Designing an antibody against a bacterial response regulator

The target is a two-component system response regulator from Oxalobacteraceae, possibly just one domain of it. Its site combines helical residues, including Gln42, Leu45, Asp46, Phe49, Asp78, Lys81 and Ile82, with loops around Thr51 to Gly56, Val74 and Thr86 to Lys88.

The binder is an antibody Fv whose heavy chain (HC) and light chain (LC) are each numbered sequentially. All structures and effects on binding here are a model's educated guesses, not measurements.

Target sequence: MSDLQKIQILLAEDTQSDAEATLLALKEVGLASNVVWVKDGQEVLDYVFCTGPFIGRVGGVPTLIMLDLKMPKVNGLDVLKILKTTEKTRFIPIIMLTSSAEEPDITYCYEYGVNNYIVKPVLPVKFAEEVSRAGFYWNLLNRSPAMA

Starting design: VH: DVQLQESGPSLVKPSQTLSLTCSVTGDSISKDVTSWIRKFPGNRLEYMGYVNYRGEPKYNPSLKSRISITRDTSKNQYYLDLNSVTTEDTATYYCANDNNEYWGQGTLVTVSA VL: DIVLTQSPATLSVTPGNSVSLSCRASQSDQVPVHWYQQKSHESPRLLIKYTFILESGIPSRFRGRGRGTRFRLSINSVETEDFGMYFCQQITRQPMTFGGGTKLEIK

Structure prediction before any mutation:
Amino acid sequence: MSDLQKIQILLAEDTQSDAEATLLALKEVGLASNVVWVKDGQEVLDYVFCTGPFIGRVGGVPTLIMLDLKMPKVNGLDVLKILKTTEKTRFIPIIMLTSSAEEPDITYCYEYGVNNYIVKPVLPVKFAEEVSRAGFYWNLLNRSPAMA
Amino acid sequence: DVQLQESGPSLVKPSQTLSLTCSVTGDSISKDVTSWIRKFPGNRLEYMGYVNYRGEPKYNPSLKSRISITRDTSKNQYYLDLNSVTTEDTATYYCANDNNEYWGQGTLVTVSA
Amino acid sequence: DIVLTQSPATLSVTPGNSVSLSCRASQSDQVPVHWYQQKSHESPRLLIKYTFILESGIPSRFRGRGRGTRFRLSINSVETEDFGMYFCQQITRQPMTFGGGTKLEIK
Repeated sequence: MSDLQKIQILLAEDTQSDAEATLLALKEVGLASNVVWVKDGQEVLDYVFCTGPFIGRVGGVPTLIMLDLKMPKVNGLDVLKILKTTEKTRFIPIIMLTSSAEEPDITYCYEYGVNNYIVKPVLPVKFAEEVSRAGFYWNLLNRSPAMA
Repeated sequence: DVQLQESGPSLVKPSQTLSLTCSVTGDSISKDVTSWIRKFPGNRLEYMGYVNYRGEPKYNPSLKSRISITRDTSKNQYYLDLNSVTTEDTATYYCANDNNEYWGQGTLVTVSA
Repeated sequence: DIVLTQSPATLSVTPGNSVSLSCRASQSDQVPVHWYQQKSHESPRLLIKYTFILESGIPSRFRGRGRGTRFRLSINSVETEDFGMYFCQQITRQPMTFGGGTKLEIK
């Protein structure tokens, strides 16, 4: 089986209520069954690179990363820099999560070629719109009837 | 504060088994990963292997037939066994946690007849 | 195995000057590295994770950078406590491997 037939979303969100809202939105579109939720940027990097608590992890890179811009330890912008400057990971679709459309750090994401974001709370319709903009639309539609 | 400390013999004869213990204080090892790393004379570092939070080890292929890494969560300890040692195994041995954020102080082991 | 080549082997510097240490990977263009410091009679200390993320408690005079197979550790205005060995480590391919080290010593 190719990894293209298995949706793996990595959700990086340090706030419990925001994460629960996002997970609920993903459940509404049929994508919550294979979501890994991490609470800071260090855990994102450890998961993606199979280090620290995730050493020995198999399964490859996530299909999609939903990445909170503001997180403790390693913030979202630093995670973005590493992922986009590493050949193994630079093609992973990333949707940034922000508390405001006026967040000034969003403009720095454009420098790394990421211009897809969702203002929290994550709603099913907004998620579908940003997935379509990110070019992952056909994968999600083929695998989740609720997204149709 | 998490602290790691290596212990064991400082001198081992060729063909014997080198056995070291890594004792951890300040946190439980039940959710941790620990690596063994050694430093040879001349400052070359070698990653020997790890044991994950489930007690499952993975070894450097160069050592695979000779090495065993285990743990005992009730004693909060990790163990390294290296069989059939030669003088080439003379090194300072370290244990280190998850992302190698904390290292033990290291223990020098000399393999000599 | 990925070989990490560190250069120079030894770097002599007067405190207050800045230095840059090199680490080059043999095979992967996009392998992030960790950087460690080891002073005499001490254990290695993690300085930088994933090429440029400074570990908590490490002074801001340390900076990592790199892309592809080439990585650097910079130290602006070297202080007397900075002398010792510096190692890079690749973390993405098993077995994990270290560079041969650079000794930073007083001029």

Each trial is compared with the working design, the best so far. Residues without a chain label belong to the target.

Trial 1. HC Tyr50 packs on Ile55, and LC Gln30 hydrogen-bonds to the Thr86 and Glu87 backbone. LC Tyr50 touches Leu45, Phe49 and Ile82 and hydrogen-bonds to Asp46 and Thr51, while LC Ile53 meets Val74 and Ile82. Is HC Y50H + LC Q30W + LC Y50V + LC I53L worth pursuing? Result: No, predicted binding is far worse, with no reliable pose. Losing both tyrosines is a plausible cause.

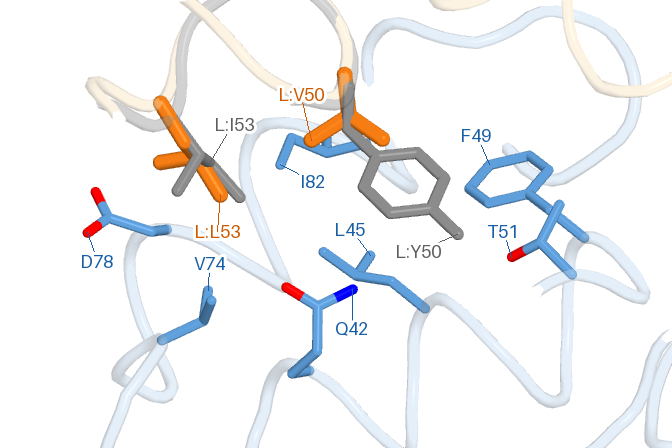
LC Y50V + LC I53L near Leu45, Phe49, Val74 and Ile82, with old side chains gray, new ones orange and target residues blue. Dashes in these pictures mark polar contacts in a single prediction; the text follows the consensus of the predictions, so the two can differ.

Trial 2. HC Asn52 grazes Ile55, while LC Val31 and LC Arg93 make no steady contact. True or false: HC N52K + LC V31M + LC R93G would favor binding. Result: True, as predicted, and this becomes the working design. HC Lys52 packs on Ile55 and hydrogen-bonds to the Pro53 and Ile55 backbone; LC Met31 brushes Thr86. Lysine's reach toward the loop carbonyls may explain the gain, though it is not isolated.

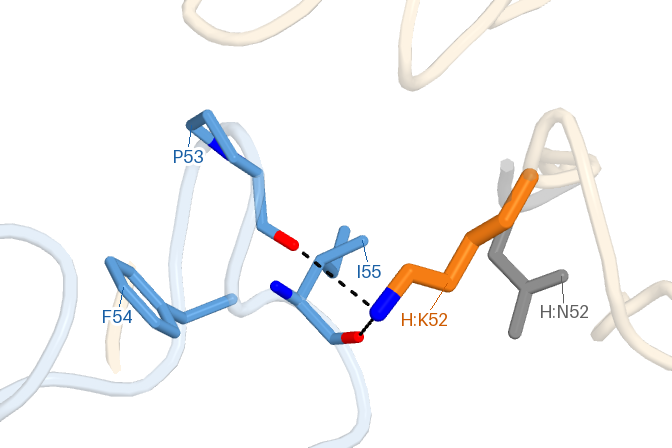
HC N52K beside Pro53, Phe54 and Ile55.

Trial 3. HC Val33 and HC Tyr50 rest on Ile55, and LC Phe52 on Lys81 and Ile82. Suppose HC V33I + HC Y50R + LC F52Y were introduced. What would happen? Result: Predicted binding weakens greatly, and the model cannot place the antibody confidently. Two mutations are conservative, so suspicion falls on arginine beside the nonpolar Ile55.

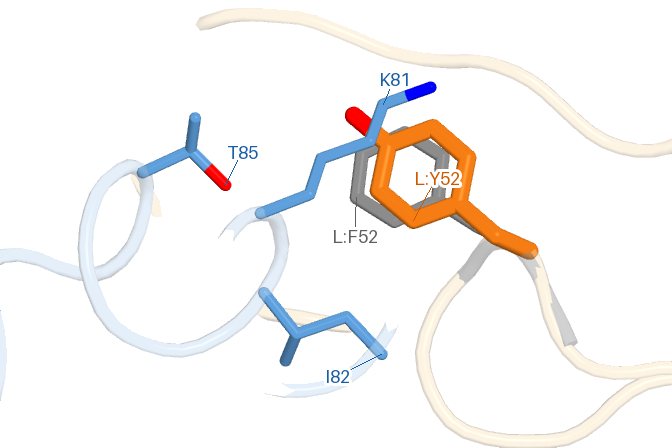
LC F52Y beside Lys81, Ile82 and Thr85.

Trial 4. HC Val33 meets Ile55, LC Phe52 meets Lys81 and Ile82, and LC Ile91 meets Thr51. Is HC V33S + LC F52E + LC I91S worth pursuing? Result: No, modelled binding is much worse. LC Glu52 forms a salt bridge with Lys81, but both serines make only faint contact, the pose shifts and LC Tyr50 loses Ile82. One charge pair apparently cannot replace the lost nonpolar packing.

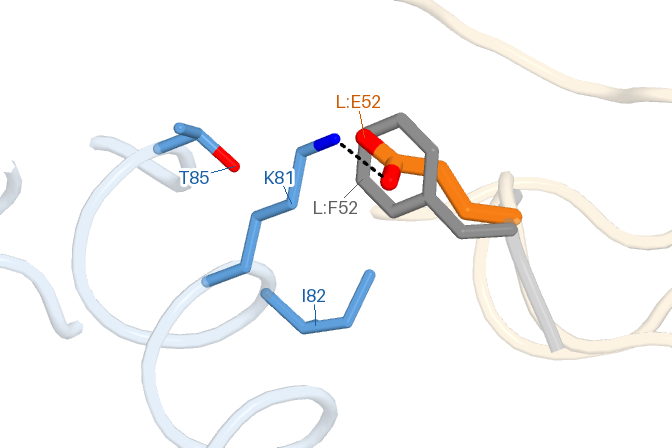
LC F52E beside Lys81, Ile82 and Thr85.

Trial 5. HC Lys52 holds the Pro53 and Ile55 backbone, HC Glu101 skims Gln42, and LC Tyr50 lies against Leu45, Phe49 and Ile82. True or false: HC K52N + HC E101D + LC Y50R would favor binding. Result: False; predicted binding falls sharply, leaving no trustworthy pose. Placing a charge on a hydrophobic patch while giving up the lysine probably costs too much.

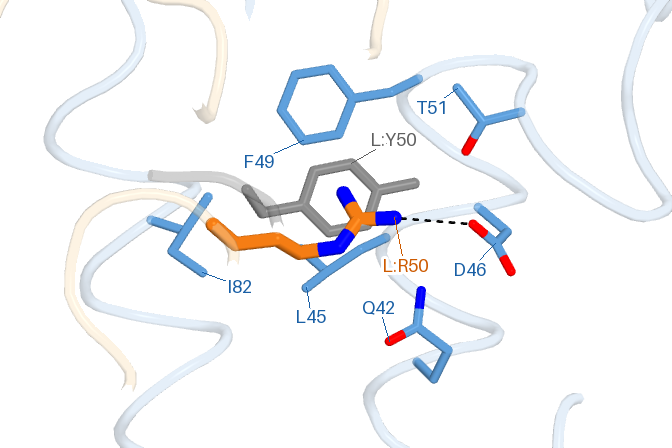
LC Y50R near Leu45, Asp46, Phe49, Thr51 and Ile82.

Trial 6. HC Tyr50 contacts Ile55, HC Asp98 contacts Gly52 and Pro53, and LC Thr92 contacts Phe49. What would HC Y50R + HC D98Q + LC T92I do? Result: Binding is expected to weaken greatly. All three replacements keep their partners, so the contacts do not explain it. HC Y50R also appears in trial 3, hinting that the aromatic ring matters.

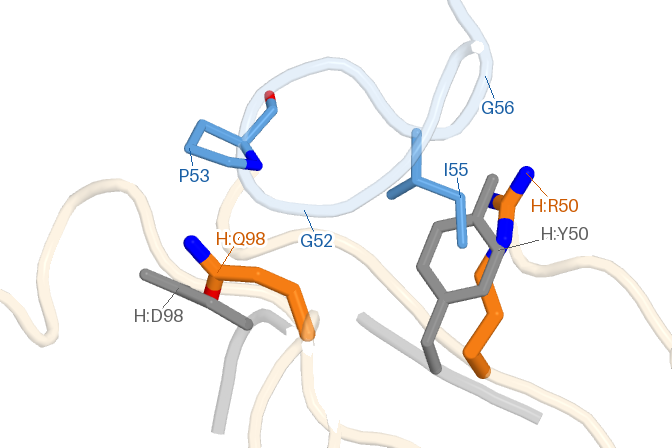
HC D98Q + HC Y50R near Gly52, Pro53, Ile55 and Gly56.

Trial 7. HC Asp98 sits on Gly52 and Pro53, LC Gln30 now only brushes Thr86, and LC Phe52 covers Lys81 and Ile82. Is HC D98S + LC Q30G + LC F52W worth pursuing? Result: Not for predicted binding, which is about the same, so the working design stays. LC Trp52 keeps both partners, HC Ser98 touches only lightly and LC Gly30 has no steady contact. These positions seem fairly tolerant.

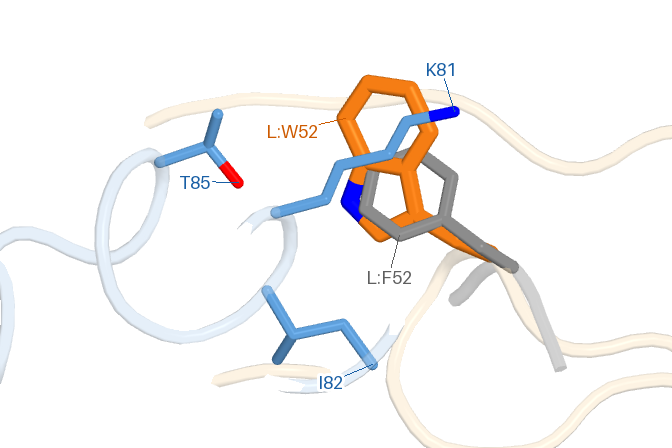
LC F52W beside Lys81, Ile82 and Thr85.

Trial 8. HC Asp32 has no steady contact, HC Asp98 meets Gly52 and Pro53, and LC Pro32 packs on Phe49. True or false: HC D32S + HC D98P + LC P32R would favor binding. Result: False; the prediction is worse. LC Arg32 keeps Phe49 and adds hydrogen bonds to Thr85 and Thr86, while HC Pro98 retains its partners. Removing one proline and adding another may unsettle the antibody loops.

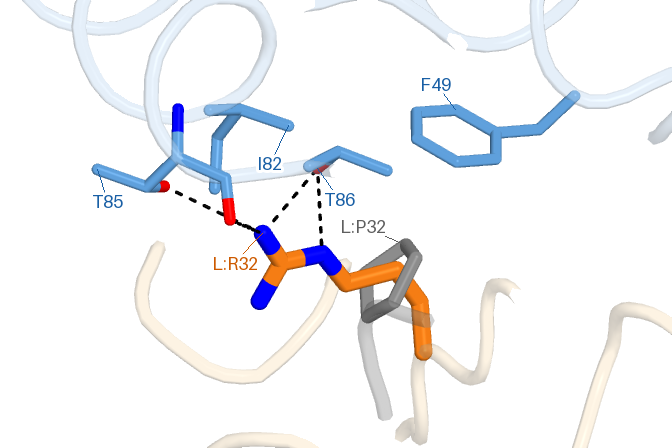
LC P32R near Phe49, Ile82, Thr85 and Thr86.

Trial 9. HC Lys58 lacks steady contact, LC Gln30 grazes Thr86, and LC Phe52 lies on Lys81 and Ile82. What would HC K58F + LC Q30G + LC F52W do? Result: Predicted binding changes little, and the mutations are dropped. HC Phe58 finds no partner, LC Trp52 keeps the same two, and LC Ile53 loses a contact with Asp78. The added aromatic bulk appears to find little to cover.

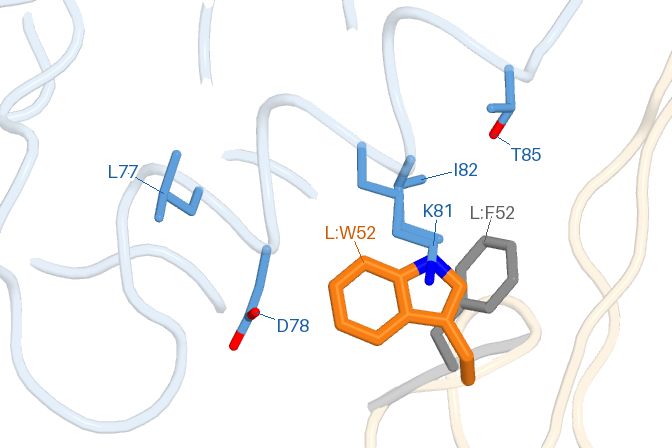
LC F52W near Asp78, Lys81 and Ile82.

Trial 10. HC Tyr50 packs on Ile55, LC Phe52 on Lys81 and Ile82, and LC Ile91 on Thr51. Is HC Y50L + LC F52H + LC I91M worth pursuing? Result: No, computed binding is far worse, with no dependable pose. Hydrophobicity alone may not replace HC Tyr50, although the other mutations could be responsible.

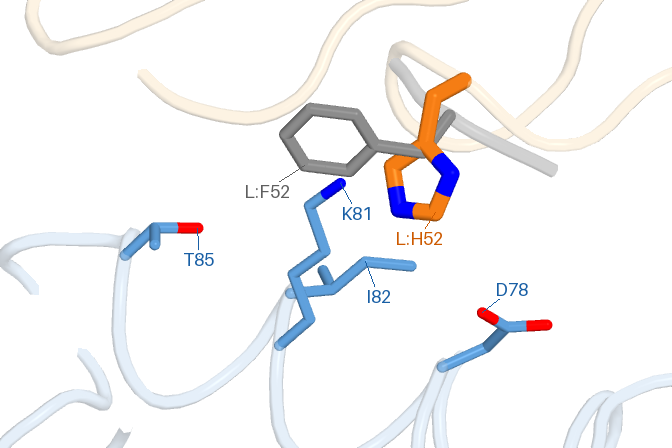
LC F52H near Asp78, Lys81 and Ile82.

Trial 11. HC Ser28 makes no steady contact, HC Asp98 meets Gly52 and Pro53, and LC Gln30 skims Thr86. True or false: HC S28L + HC D98S + LC Q30G would favor binding. Result: True in the model, and all three are carried forward. HC Ser98 keeps both partners, LC Gly30 brushes Thr86 and Glu87, and HC Leu28 has no steady contact. Trial 7 differs only in having LC F52W instead of HC S28L, and the contacts leave the gain unexplained.

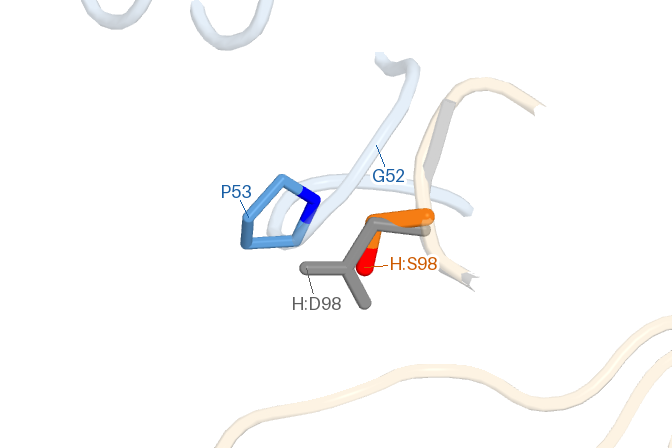
HC D98S beside Gly52 and Pro53.

Trial 12. LC Phe52 contacts Lys81 and Ile82, and LC Ile53 contacts Val74 and Ile82; HC Asn100 and LC Gln94 have no steady partners. What would HC N100L + LC F52W + LC I53L + LC Q94P do? Result: Predicted binding improves, and all four are kept. LC Trp52 and LC Leu53 also pack on Asp78. LC Gly30 gains a backbone-to-backbone hydrogen bond with Lys88, and LC Met31 packs on Phe49 and Lys88, though LC Tyr50 loses its bond to Asp46. Since tryptophan brings no gain in earlier combinations, the benefit may lie in how the loops settle together.

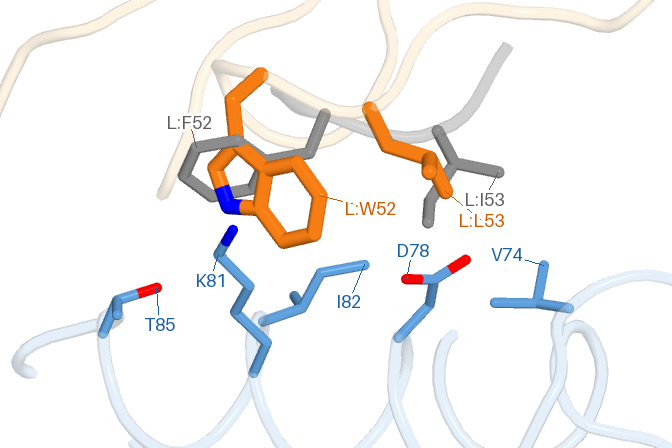
LC F52W + LC I53L near Val74, Asp78, Lys81 and Ile82.

Trial 13. HC Lys31 grazes Pro53, and LC Pro32 meets Phe49. LC Tyr50 now hydrogen-bonds to Gln42 while covering Leu45, Phe49 and Ile82. Is HC K31V + LC P32L + LC Y50G worth pursuing? Result: No, predicted binding is much worse and the pose is uncertain. Glycine probably leaves the hydrophobic patch uncovered.

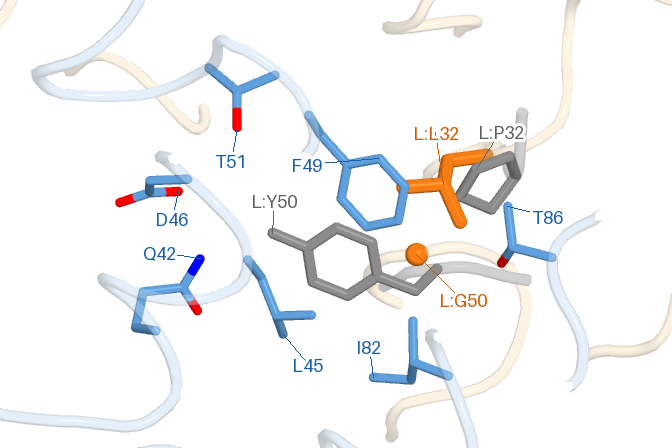
LC Y50G + LC P32L, laid onto the working design's pose, near Leu45, Phe49 and Ile82.

Trial 14. HC Asp32 brushes Pro53, LC Pro32 rests on Phe49, and LC Tyr50 spans Leu45, Phe49 and Ile82. True or false: HC D32E + LC P32V + LC Y50S would favor binding. Result: False; modelled binding drops steeply. LC Val32 touches Phe49 and Thr86, but LC Ser50 hardly reaches the patch, and LC Gly30 and LC Met31 lose Lys88. Serine seems too small to stand in for the ring.

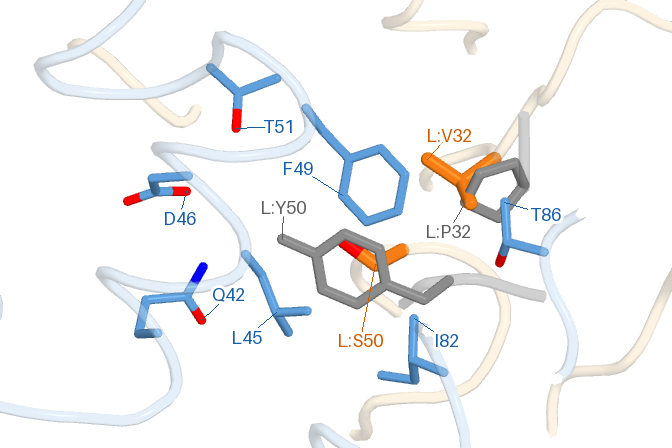
LC Y50S + LC P32V near Leu45, Phe49, Ile82 and Thr86.

Trial 15. HC Leu28 skims Lys73, HC Tyr50 packs on Ile55, and the framework residue LC Lys49 hydrogen-bonds to Gln42. What would HC L28F + HC Y50K + LC K49Y do? Result: Binding is predicted to weaken greatly, with no convincing pose. Losing the ring beside Ile55 is again a likely cause, perhaps along with losing LC Lys49.

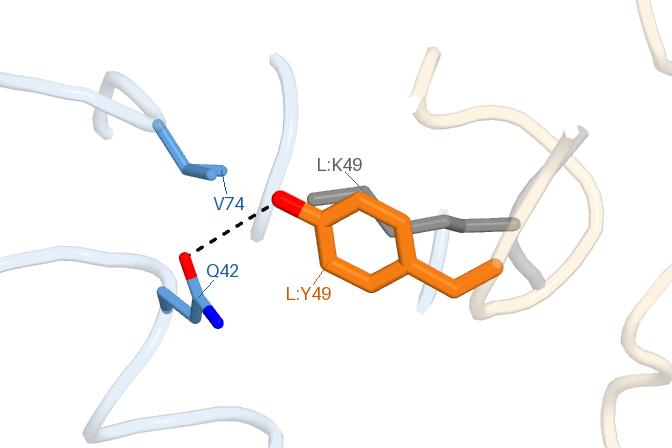
LC K49Y near Gln42 and Val74.

The best design is that of trial 12, which includes the mutations of trials 2 and 11. It has a confidently modelled interface and far better predicted binding than the start.

Final design: VH: DVQLQESGPSLVKPSQTLSLTCSVTGDLISKDVTSWIRKFPGNRLEYMGYVKYRGEPKYNPSLKSRISITRDTSKNQYYLDLNSVTTEDTATYYCANSNLEYWGQGTLVTVSA VL: DIVLTQSPATLSVTPGNSVSLSCRASQSDGMPVHWYQQKSHESPRLLIKYTWLLESGIPSRFRGRGRGTRFRLSINSVETEDFGMYFCQQITGPPMTFGGGTKLEIK

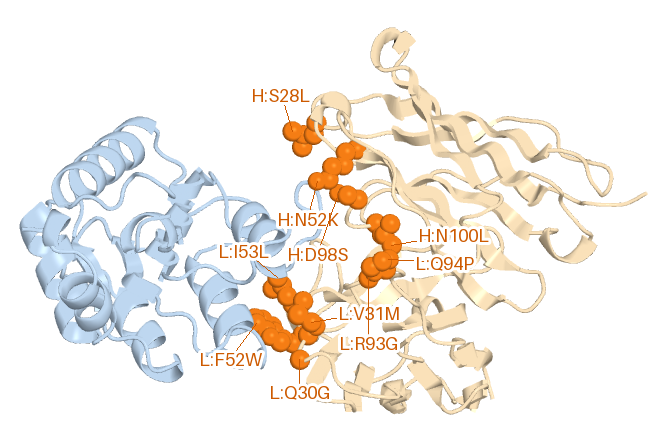
The final complex, with the target pale blue, the binder pale orange and side chains that differ from the start as orange spheres.

The predictions favor two tyrosines: LC Tyr50 on the patch of Leu45, Phe49 and Ile82, and HC Tyr50, alongside HC Val33, on Ile55. Every variant replacing either fares far worse, though always with other mutations present. They also favor an aromatic residue at LC 52 and an aliphatic one at LC 53 against Ile82 and its neighbors, with nonpolar LC Met31, LC Pro32 and LC Ile91 around Phe49.

The favored polar contacts run from HC Lys52 to the Ile55 backbone, HC Asn99 to Asp46 and the Gly52 backbone, LC Lys49 to Gln42, and LC Gly30 to the Lys88 backbone. Small residues suffice at HC 98 and LC 30. The predictions argue against shrinking or charging the residues that cover the hydrophobic patches, even in exchange for a salt bridge or extra hydrogen bonds.